Student: What is the starting design, and how does it sit on its target?

Tutor: It is a 70-residue minibinder against an ATPase with chaperone activity from Pseudomonadota. All structures and binding effects here are computed predictions, not measurements.

Student: Here is the target: MFVPMDGEDQQTEIPSSFLALYADARQRLREPLAVVRQRYELCEDLAQLLTGQALGLSQSGTVSDQEVLQRCLAGLRNADSGLSAAEAGWAVQRLAELLGWGWPEPGPQPD

And the starting binder: DEEARRLRRILEALQRIARAISEYVRRRLEAADDDDDGDDVWREFIQILLAYRGLYRRVRRAYERVARRR

This is the structural model for those sequences.
């Protein structure tokens, strides 16, 4: 289900897990905070939008929850979406959280 | 007031479109038993979601601006 139009009150702060994707070894952001927020909102929105598709595949009974998450990850990496591998991984982990599914290795495996 | 109502209707229509896109993609994935066809459907689906999200956010921002001005 897409996020309701009721305008949830949460001006969401960017989760520390997402900030870590853009932090260097000294915890400085490699991009301005406004850019990081735009990327976070993109990844969160994609995770929300993917829940319906992931649930549909799982309900068909032909693929496991883990396989569904792997297909979503591959799709985000293969789509020329402009998402980094780390962003794609974060979005799939968020998707798993929204569905209540386990994800055995949080975070992407970069090349 | 009237503008806010129009924007709300557009947002509701966009939500119906998102459900229709998801159903269409599911049917395409079920019909595409080959990995090749399935990968193509996923790639197209992700591009559609990116465009949809951009449009939805622009309309939602416009609605929030109008609603906040009272």
């Amino acid at each position: 289900m897409f996020v309701p139009m009721d305008g949830e009150d949460q001006q969401t702060e960017i989760p520390s897990s997402f900030l870590a994707l853009y932090a260097d070894a000294r915890q400085r952001l490699r991009e301005p905070l406004a850019v990081v927020r735009q990327r976070y909102e993109l990844c969160e929105d994609l995770a929300q939008l993917l829940t319906g598709q992931a649930l549909g595949l799982s309900q068909s009974g032909t693929v496991s929850d883990q396989e569904v998450l792997q297909r979503c990850l591959a799709g985000l990496r293969n789509a020329d979406s402009g998402l980094s591998a780390a962003e794609a991984g974060w979005a799939v982990q968020r998707l798993a959280e929204l569905l209540g599914w386990g994800w055995p290795e949080p975070g992407p495996q970069p090349d | 007031d009237e503008e806010a109502r129009r924007l709300r209707r557009i947002l509701e229509a966009l939500q119906r479109i998102a459900r229709a896109i998801s159903e269409y993609v599911r049917r395409r994935l079920e019909a595409a038993d080959d990995d090749d066809d399935g990968d193509d459907v996923w790639r197209e689906f992700i591009q559609i979601l990116l465009a949809y999200r951009g449009l939805y956010r622009r309309v939602r921002r416009a609605y929030e601006r109008v609603a906040r001005r009272r």

Tutor: The binder's second helix lies across a largely helical site. Its Trp42, Ile46, Leu49 and Leu50 meet a leucine-rich patch, while its Arg53 and Arg57 reach acidic target residues.

Student: Binder Ile46 rests against target Gly75, Leu76 and Ala79. Will binding be looser after changing isoleucine 46 to leucine?

Tutor: Yes, it is predicted to be looser, and the mutant has no reliable placement. The two residues are isomers, so shape probably matters here.

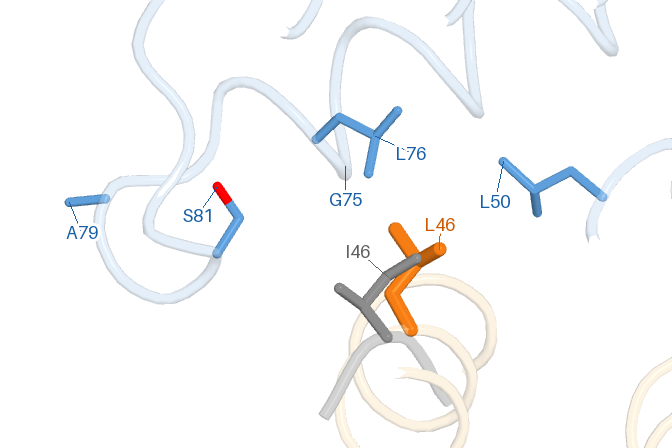
Isoleucine 46 to leucine near target Gly75, Leu76 and Ala79, with the old side chain gray, the new orange and target residues blue. Only one of the repeated predictions is pictured each time, with dashes for its possible hydrogen bonds; the discussion ignores those that don't recur across predictions.

Student: Binder Leu50 touches target Leu46 and Ser81, and binder Tyr56 touches target Phe2. Does changing leucine 50 to valine and tyrosine 56 to serine affect binding?

Tutor: It seems to: predicted binding weakens, leaving the pose uncertain. Both side chains shrink and may lose packing, but either could be responsible.

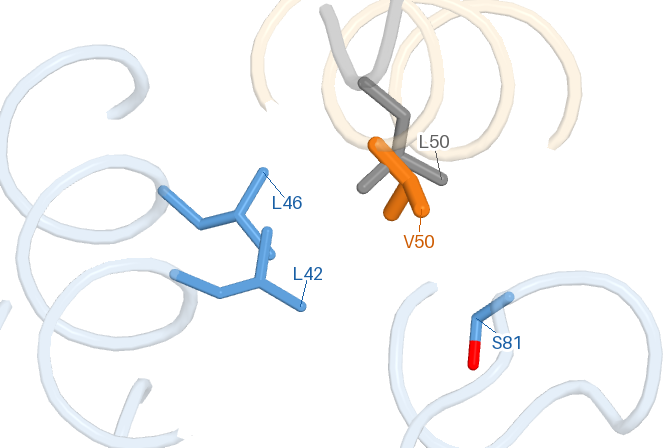
Leucine 50 to valine near target Leu42, Leu46 and Ser81.

Student: Binder Arg43 hydrogen-bonds to the backbone of target Asn78, and binder Leu49 meets target Leu49 and Leu50. With arginine 43 to serine and leucine 49 to tryptophan, would the hold be firmer?

Tutor: No, about as firm in the model. Ser43 also hydrogen-bonds to target Asn78, while Trp49 keeps only target Leu49, so the extra bulk apparently adds little.

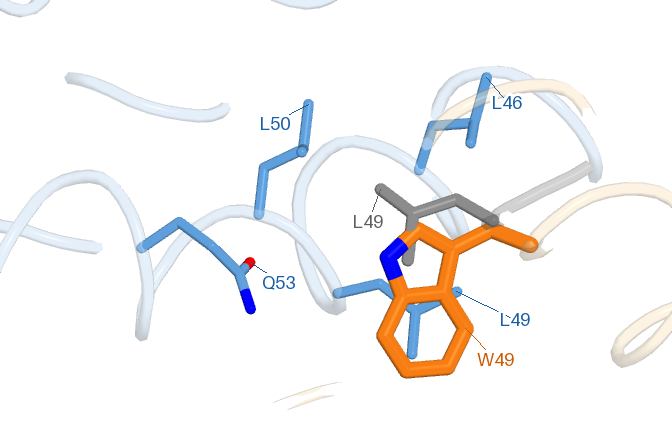
Leucine 49 to tryptophan near target Leu49, Leu50 and Gln53.

Student: Binder Val66 makes no lasting contact. Will the target be bound less tightly after valine 66 to alanine?

Tutor: No, it is expected to be bound equally tightly. Ala66 also stays clear of the target, which probably explains the tolerance.

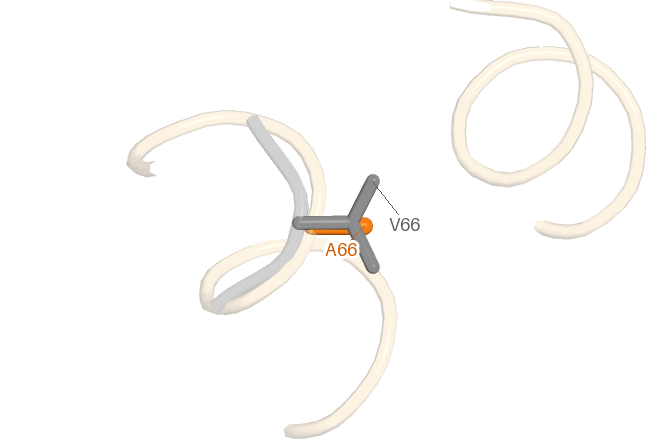
Valine 66 to alanine, with the old binder overlaid on the new pose and no target residue close enough to draw.

Student: Binder Arg8, in the first helix, has no stable contact either. Does arginine 8 to lysine affect binding?

Tutor: It doesn't appear to in the prediction. Lysine preserves the charge and likewise finds no regular partner.

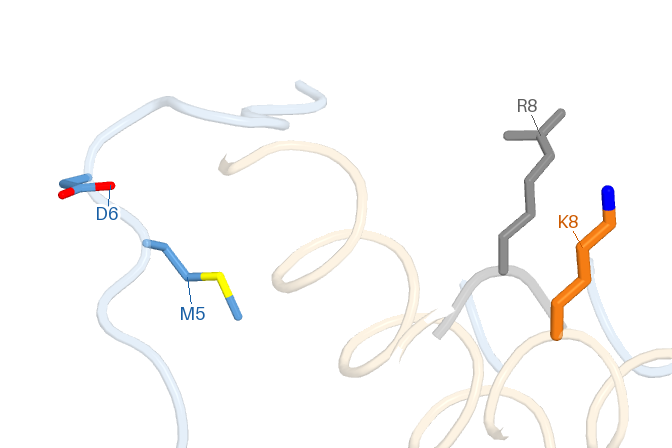
Arginine 8 to lysine near target Met5 and Asp6.

Student: Binder Arg26, also in the first helix, only grazes target Gln53 and Gly56. Would arginine 26 to isoleucine give a firmer hold?

Tutor: Yes, the modelled hold is firmer, and this becomes the parent sequence. Ile26 settles against target Gly56 and Leu57, although binder contacts with target Ala79 disappear. A compact hydrophobic group likely suits this surface better than a long, charged one.

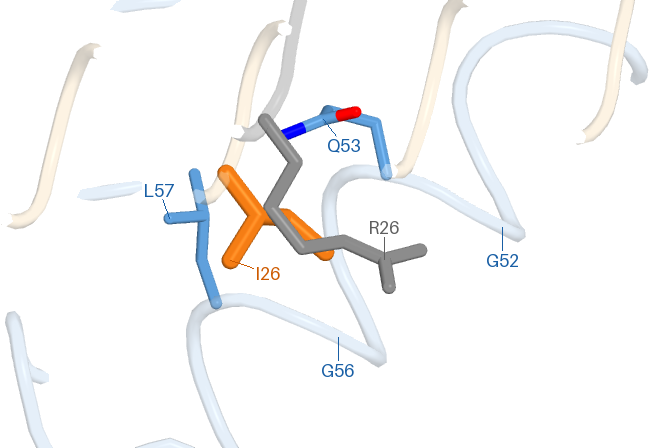
Arginine 26 to isoleucine near target Gln53, Gly56 and Leu57.

Student: Binder Leu29 leans on target Leu57. Will binding be looser after leucine 29 to phenylalanine?

Tutor: Yes, looser by prediction. Phe29 keeps that contact and also reaches target Arg71, so the contacts don't explain the decline.

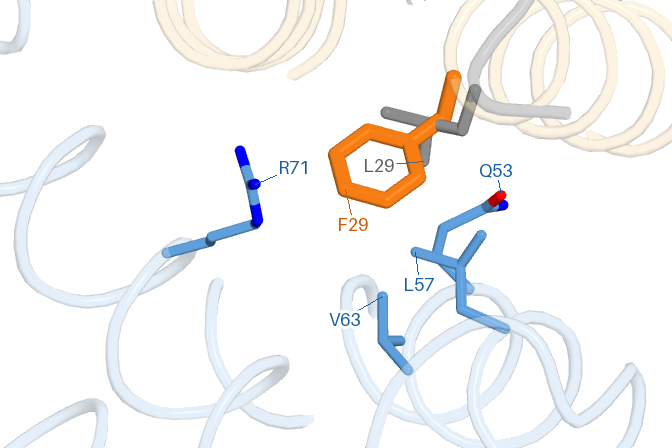
Leucine 29 to phenylalanine near target Leu57 and Arg71.

Student: Binder Ile26 covers target Gly56 and Leu57, and binder Trp42 spans target Gln53, Leu57, Val68, Arg71 and Cys72. Does changing isoleucine 26 to threonine and tryptophan 42 to methionine matter?

Tutor: It doesn't appear to alter predicted binding, so the parent sequence stays. Thr26 hydrogen-bonds to target Gln53, Met42 retains only target Cys72, and binder Ala18 now meets target Phe2. Gains and losses may cancel.

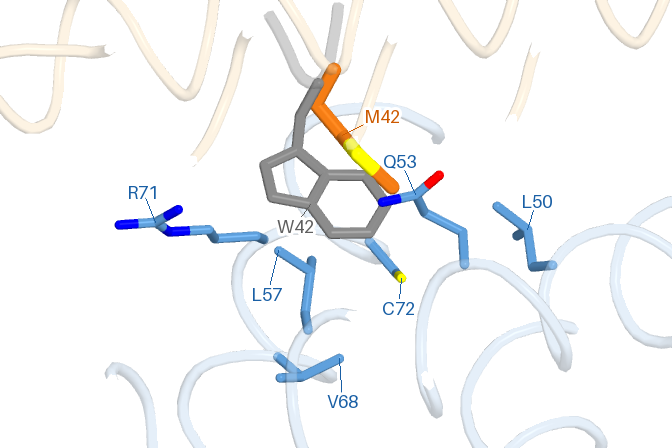
Tryptophan 42 to methionine near target Leu57, Arg71 and Cys72.

Student: Binder Gln47 lies against target Asp80. Would the binder hold more firmly with glutamine 47 to asparagine?

Tutor: No, less firmly in the model, and no dependable pose emerges. One carbon shorter, asparagine may not reach its partner.

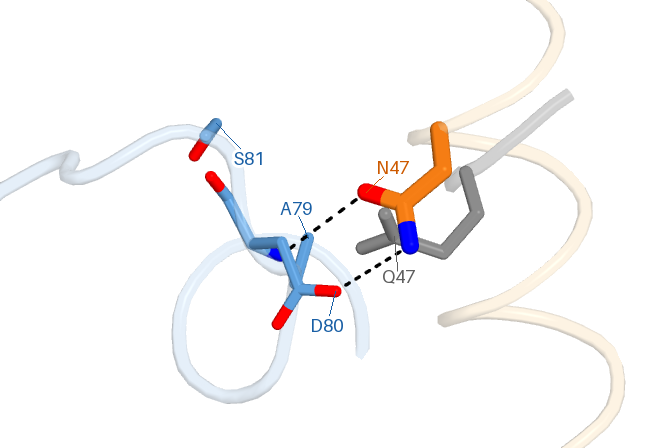
Glutamine 47 to asparagine near target Ala79, Asp80 and Ser81.

Student: Binder Phe45 sits against target Leu50 and Gln53. Will the target be bound less tightly after phenylalanine 45 to asparagine?

Tutor: No, it is predicted to be bound much more tightly, and this is the new parent sequence. Asn45 hydrogen-bonds to target Gln53. A small, neutral amide plausibly complements that glutamine better than a bulky ring.

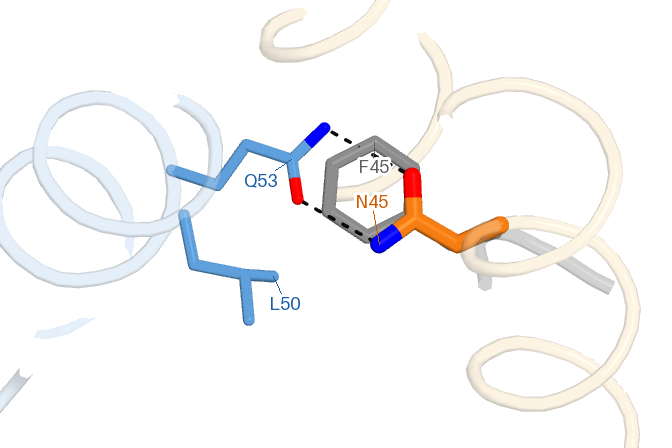
Phenylalanine 45 to asparagine near target Leu50 and Gln53.

Student: Binder Ser22 touches target Gln53, beside that hydrogen bond from Asn45. Does changing serine 22 to alanine and asparagine 45 to aspartate affect binding?

Tutor: It seems to: computed binding weakens sharply, with no trustworthy pose. Aspartate brings a charge and cannot donate a side-chain hydrogen bond, while alanine lacks serine's hydroxyl. Either could spoil the fit around target Gln53.

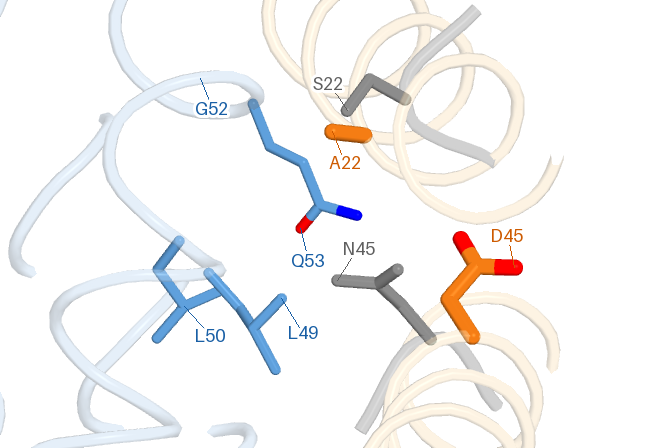
Serine 22 to alanine and asparagine 45 to aspartate, overlaid on the earlier pose near target Leu50 and Gln53.

Student: Binder Arg53 lies along target Leu42 and forms a salt bridge with target Asp45, while binder Arg60 has no steady partner. Would arginine 53 to leucine and arginine 60 to threonine give a firmer hold?

Tutor: No, the expected hold is far weaker. Leu53 touches target Asp45, Leu46 and Leu49, and Thr60 just brushes target Met5 and Glu8. The lost salt bridge is a likely cause, though this pair can't establish that.

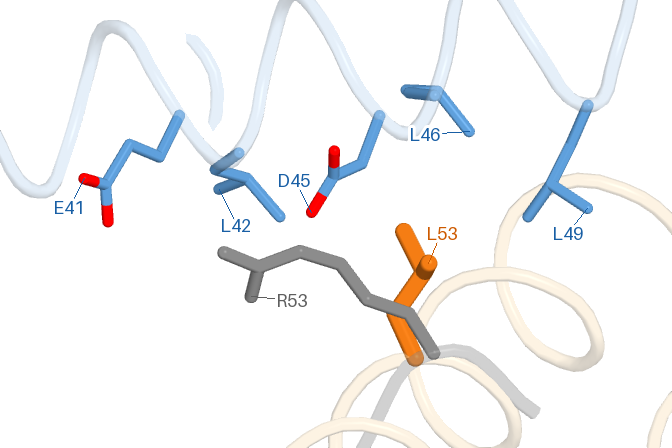
Arginine 53 to leucine near target Asp45, Leu46 and Leu49.

Student: Binder Arg43 rests on target Asn78, and binder Leu50 on target Leu46 and Ser81. Will binding be looser after arginine 43 to glutamate and leucine 50 to tryptophan?

Tutor: Yes, much looser in the prediction, and the placement becomes unreliable. Tryptophan may crowd the site, or glutamate may be repelled by target Asp80; their effects can't be separated.

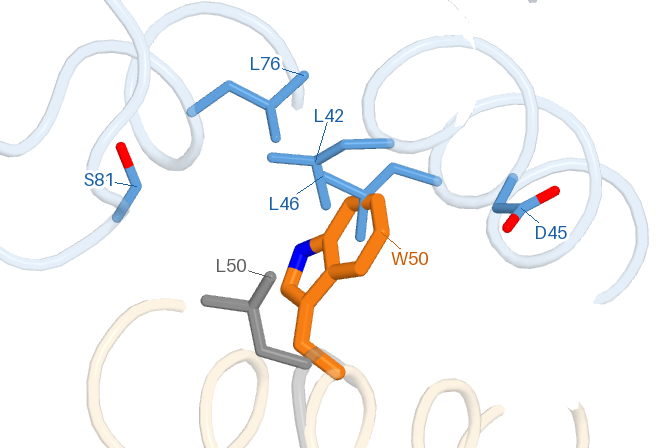
Leucine 50 to tryptophan, overlaid on the earlier pose near target Leu46, Leu76 and Ser81.

Student: Binder Arg57 forms salt bridges with target Glu41 and Asp45. Does arginine 57 to tyrosine affect binding?

Tutor: It seems to: modelled binding weakens. Tyr57 hydrogen-bonds to target Asp45 and, along with binder Tyr56, touches target Phe2. That apparently cannot replace a positive charge between two carboxylates.

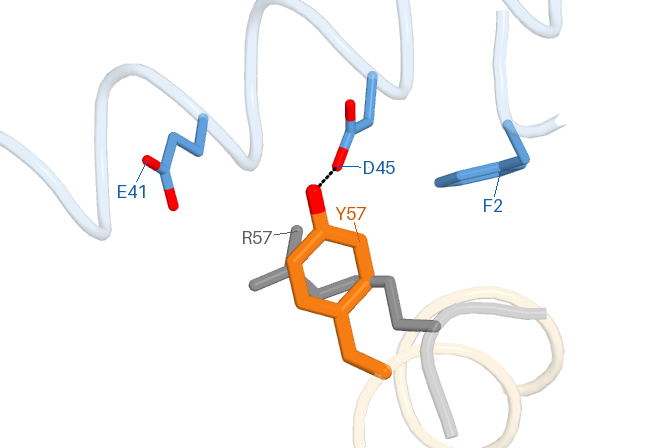
Arginine 57 to tyrosine near target Phe2, Glu41 and Asp45.

Student: Binder Arg53 still meets target Leu42 and pairs with target Asp45. Would arginine 53 to methionine alone make the hold firmer?

Tutor: No, it is predicted to be far less firm. Met53 touches target Leu42, Asp45, Leu46 and Leu49, but the salt bridge goes, as do binder contacts with target Asn78 and Asp80. As with leucine, hydrophobic packing seems a poor exchange for the charge.

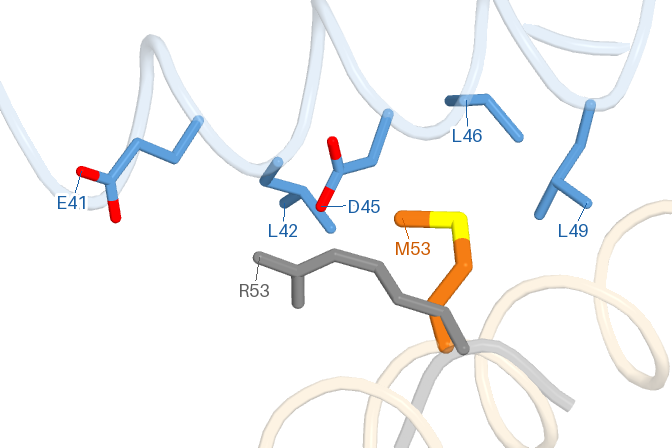
Arginine 53 to methionine near target Leu42, Asp45 and Leu46.

Student: Binder Gln15 has no regular contact, and binder Trp42 now touches target Leu50, Leu57, Arg71 and Cys72. Will binding be looser after glutamine 15 to glutamate and tryptophan 42 to methionine?

Tutor: No, it is computed to be tighter, and both substitutions enter the parent sequence. Glu15 finds no steady partner, Met42 keeps target Arg71 and Cys72, and binder Ile26 gains target Gln53. Flexible methionine may let the helices settle, but neither substitution appears alone, and Met42 brought no net gain alongside Thr26.

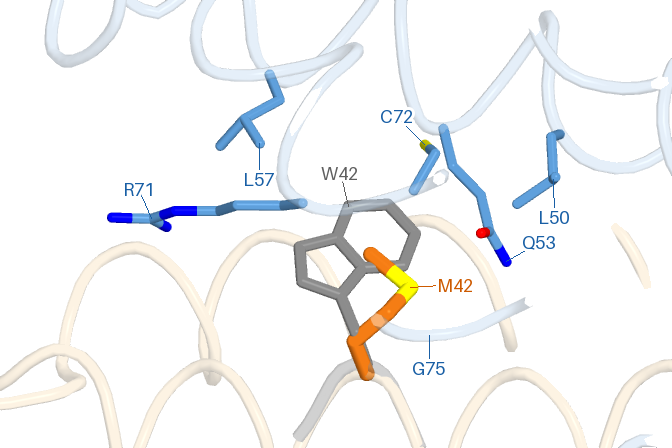
Tryptophan 42 to methionine near target Leu57, Arg71 and Cys72.

Student: In this parent sequence, binder Arg60 forms salt bridges with target Asp6 and Glu8. Does arginine 60 to tyrosine affect binding?

Tutor: It doesn't appear to in the model, so Arg60 stays. Tyr60 loses both bridges and only skims target Met5. Those charge pairs may be too exposed to contribute much.

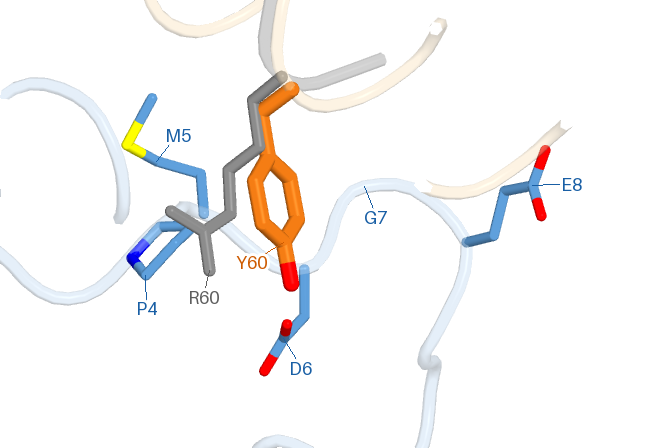
Arginine 60 to tyrosine near target Met5, Asp6 and Glu8.

Student: Which design is best overall?

Tutor: The one carrying glutamine 15 to glutamate, arginine 26 to isoleucine, tryptophan 42 to methionine and phenylalanine 45 to asparagine. It is predicted to bind far better than the start, with a confidently modelled interface.

Its sequence is: DEEARRLRRILEALERIARAISEYVIRRLEAADDDDDGDDVMRENIQILLAYRGLYRRVRRAYERVARRR

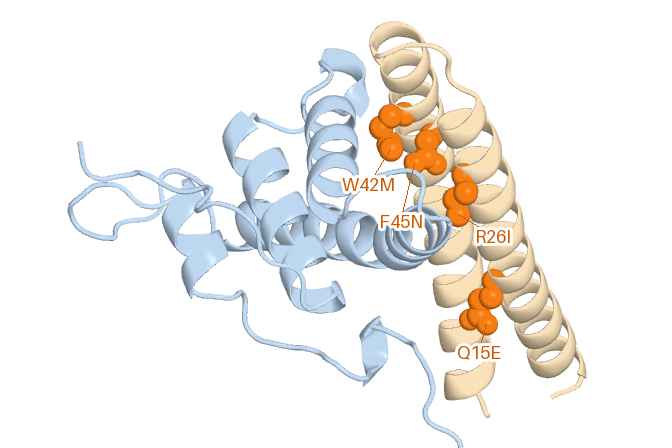
The whole final complex, with the target pale blue, the binder pale orange and side chains that differ from the start as orange spheres.

Student: What does this target want from a binder?

Tutor: The predictions favor a hydrophobic center with well-matched polar partners around it. On the binder, keep Ile46 against target Leu50, Gly75 and Leu76, and probably Leu50 against target Leu46, although position 50 changes only in paired mutants. Ile26 and Leu29 suit the surface around target Leu57, and methionine is enough at 42.

They also favor a small, neutral amide at binder position 45 for target Gln53, glutamine's reach at 47 for target Asp80, and arginines at 53 and 57 for the acidic patch of target Glu41 and Asp45. Binder positions 8, 60 and 66 tolerate the substitutions tried.

Avoid trading away the charges at 53 and 57, putting leucine at 46, shortening 47 or placing phenylalanine at 29, and be wary of aspartate at 45. In these models, touching more of the target matters less than matching its shape and charge.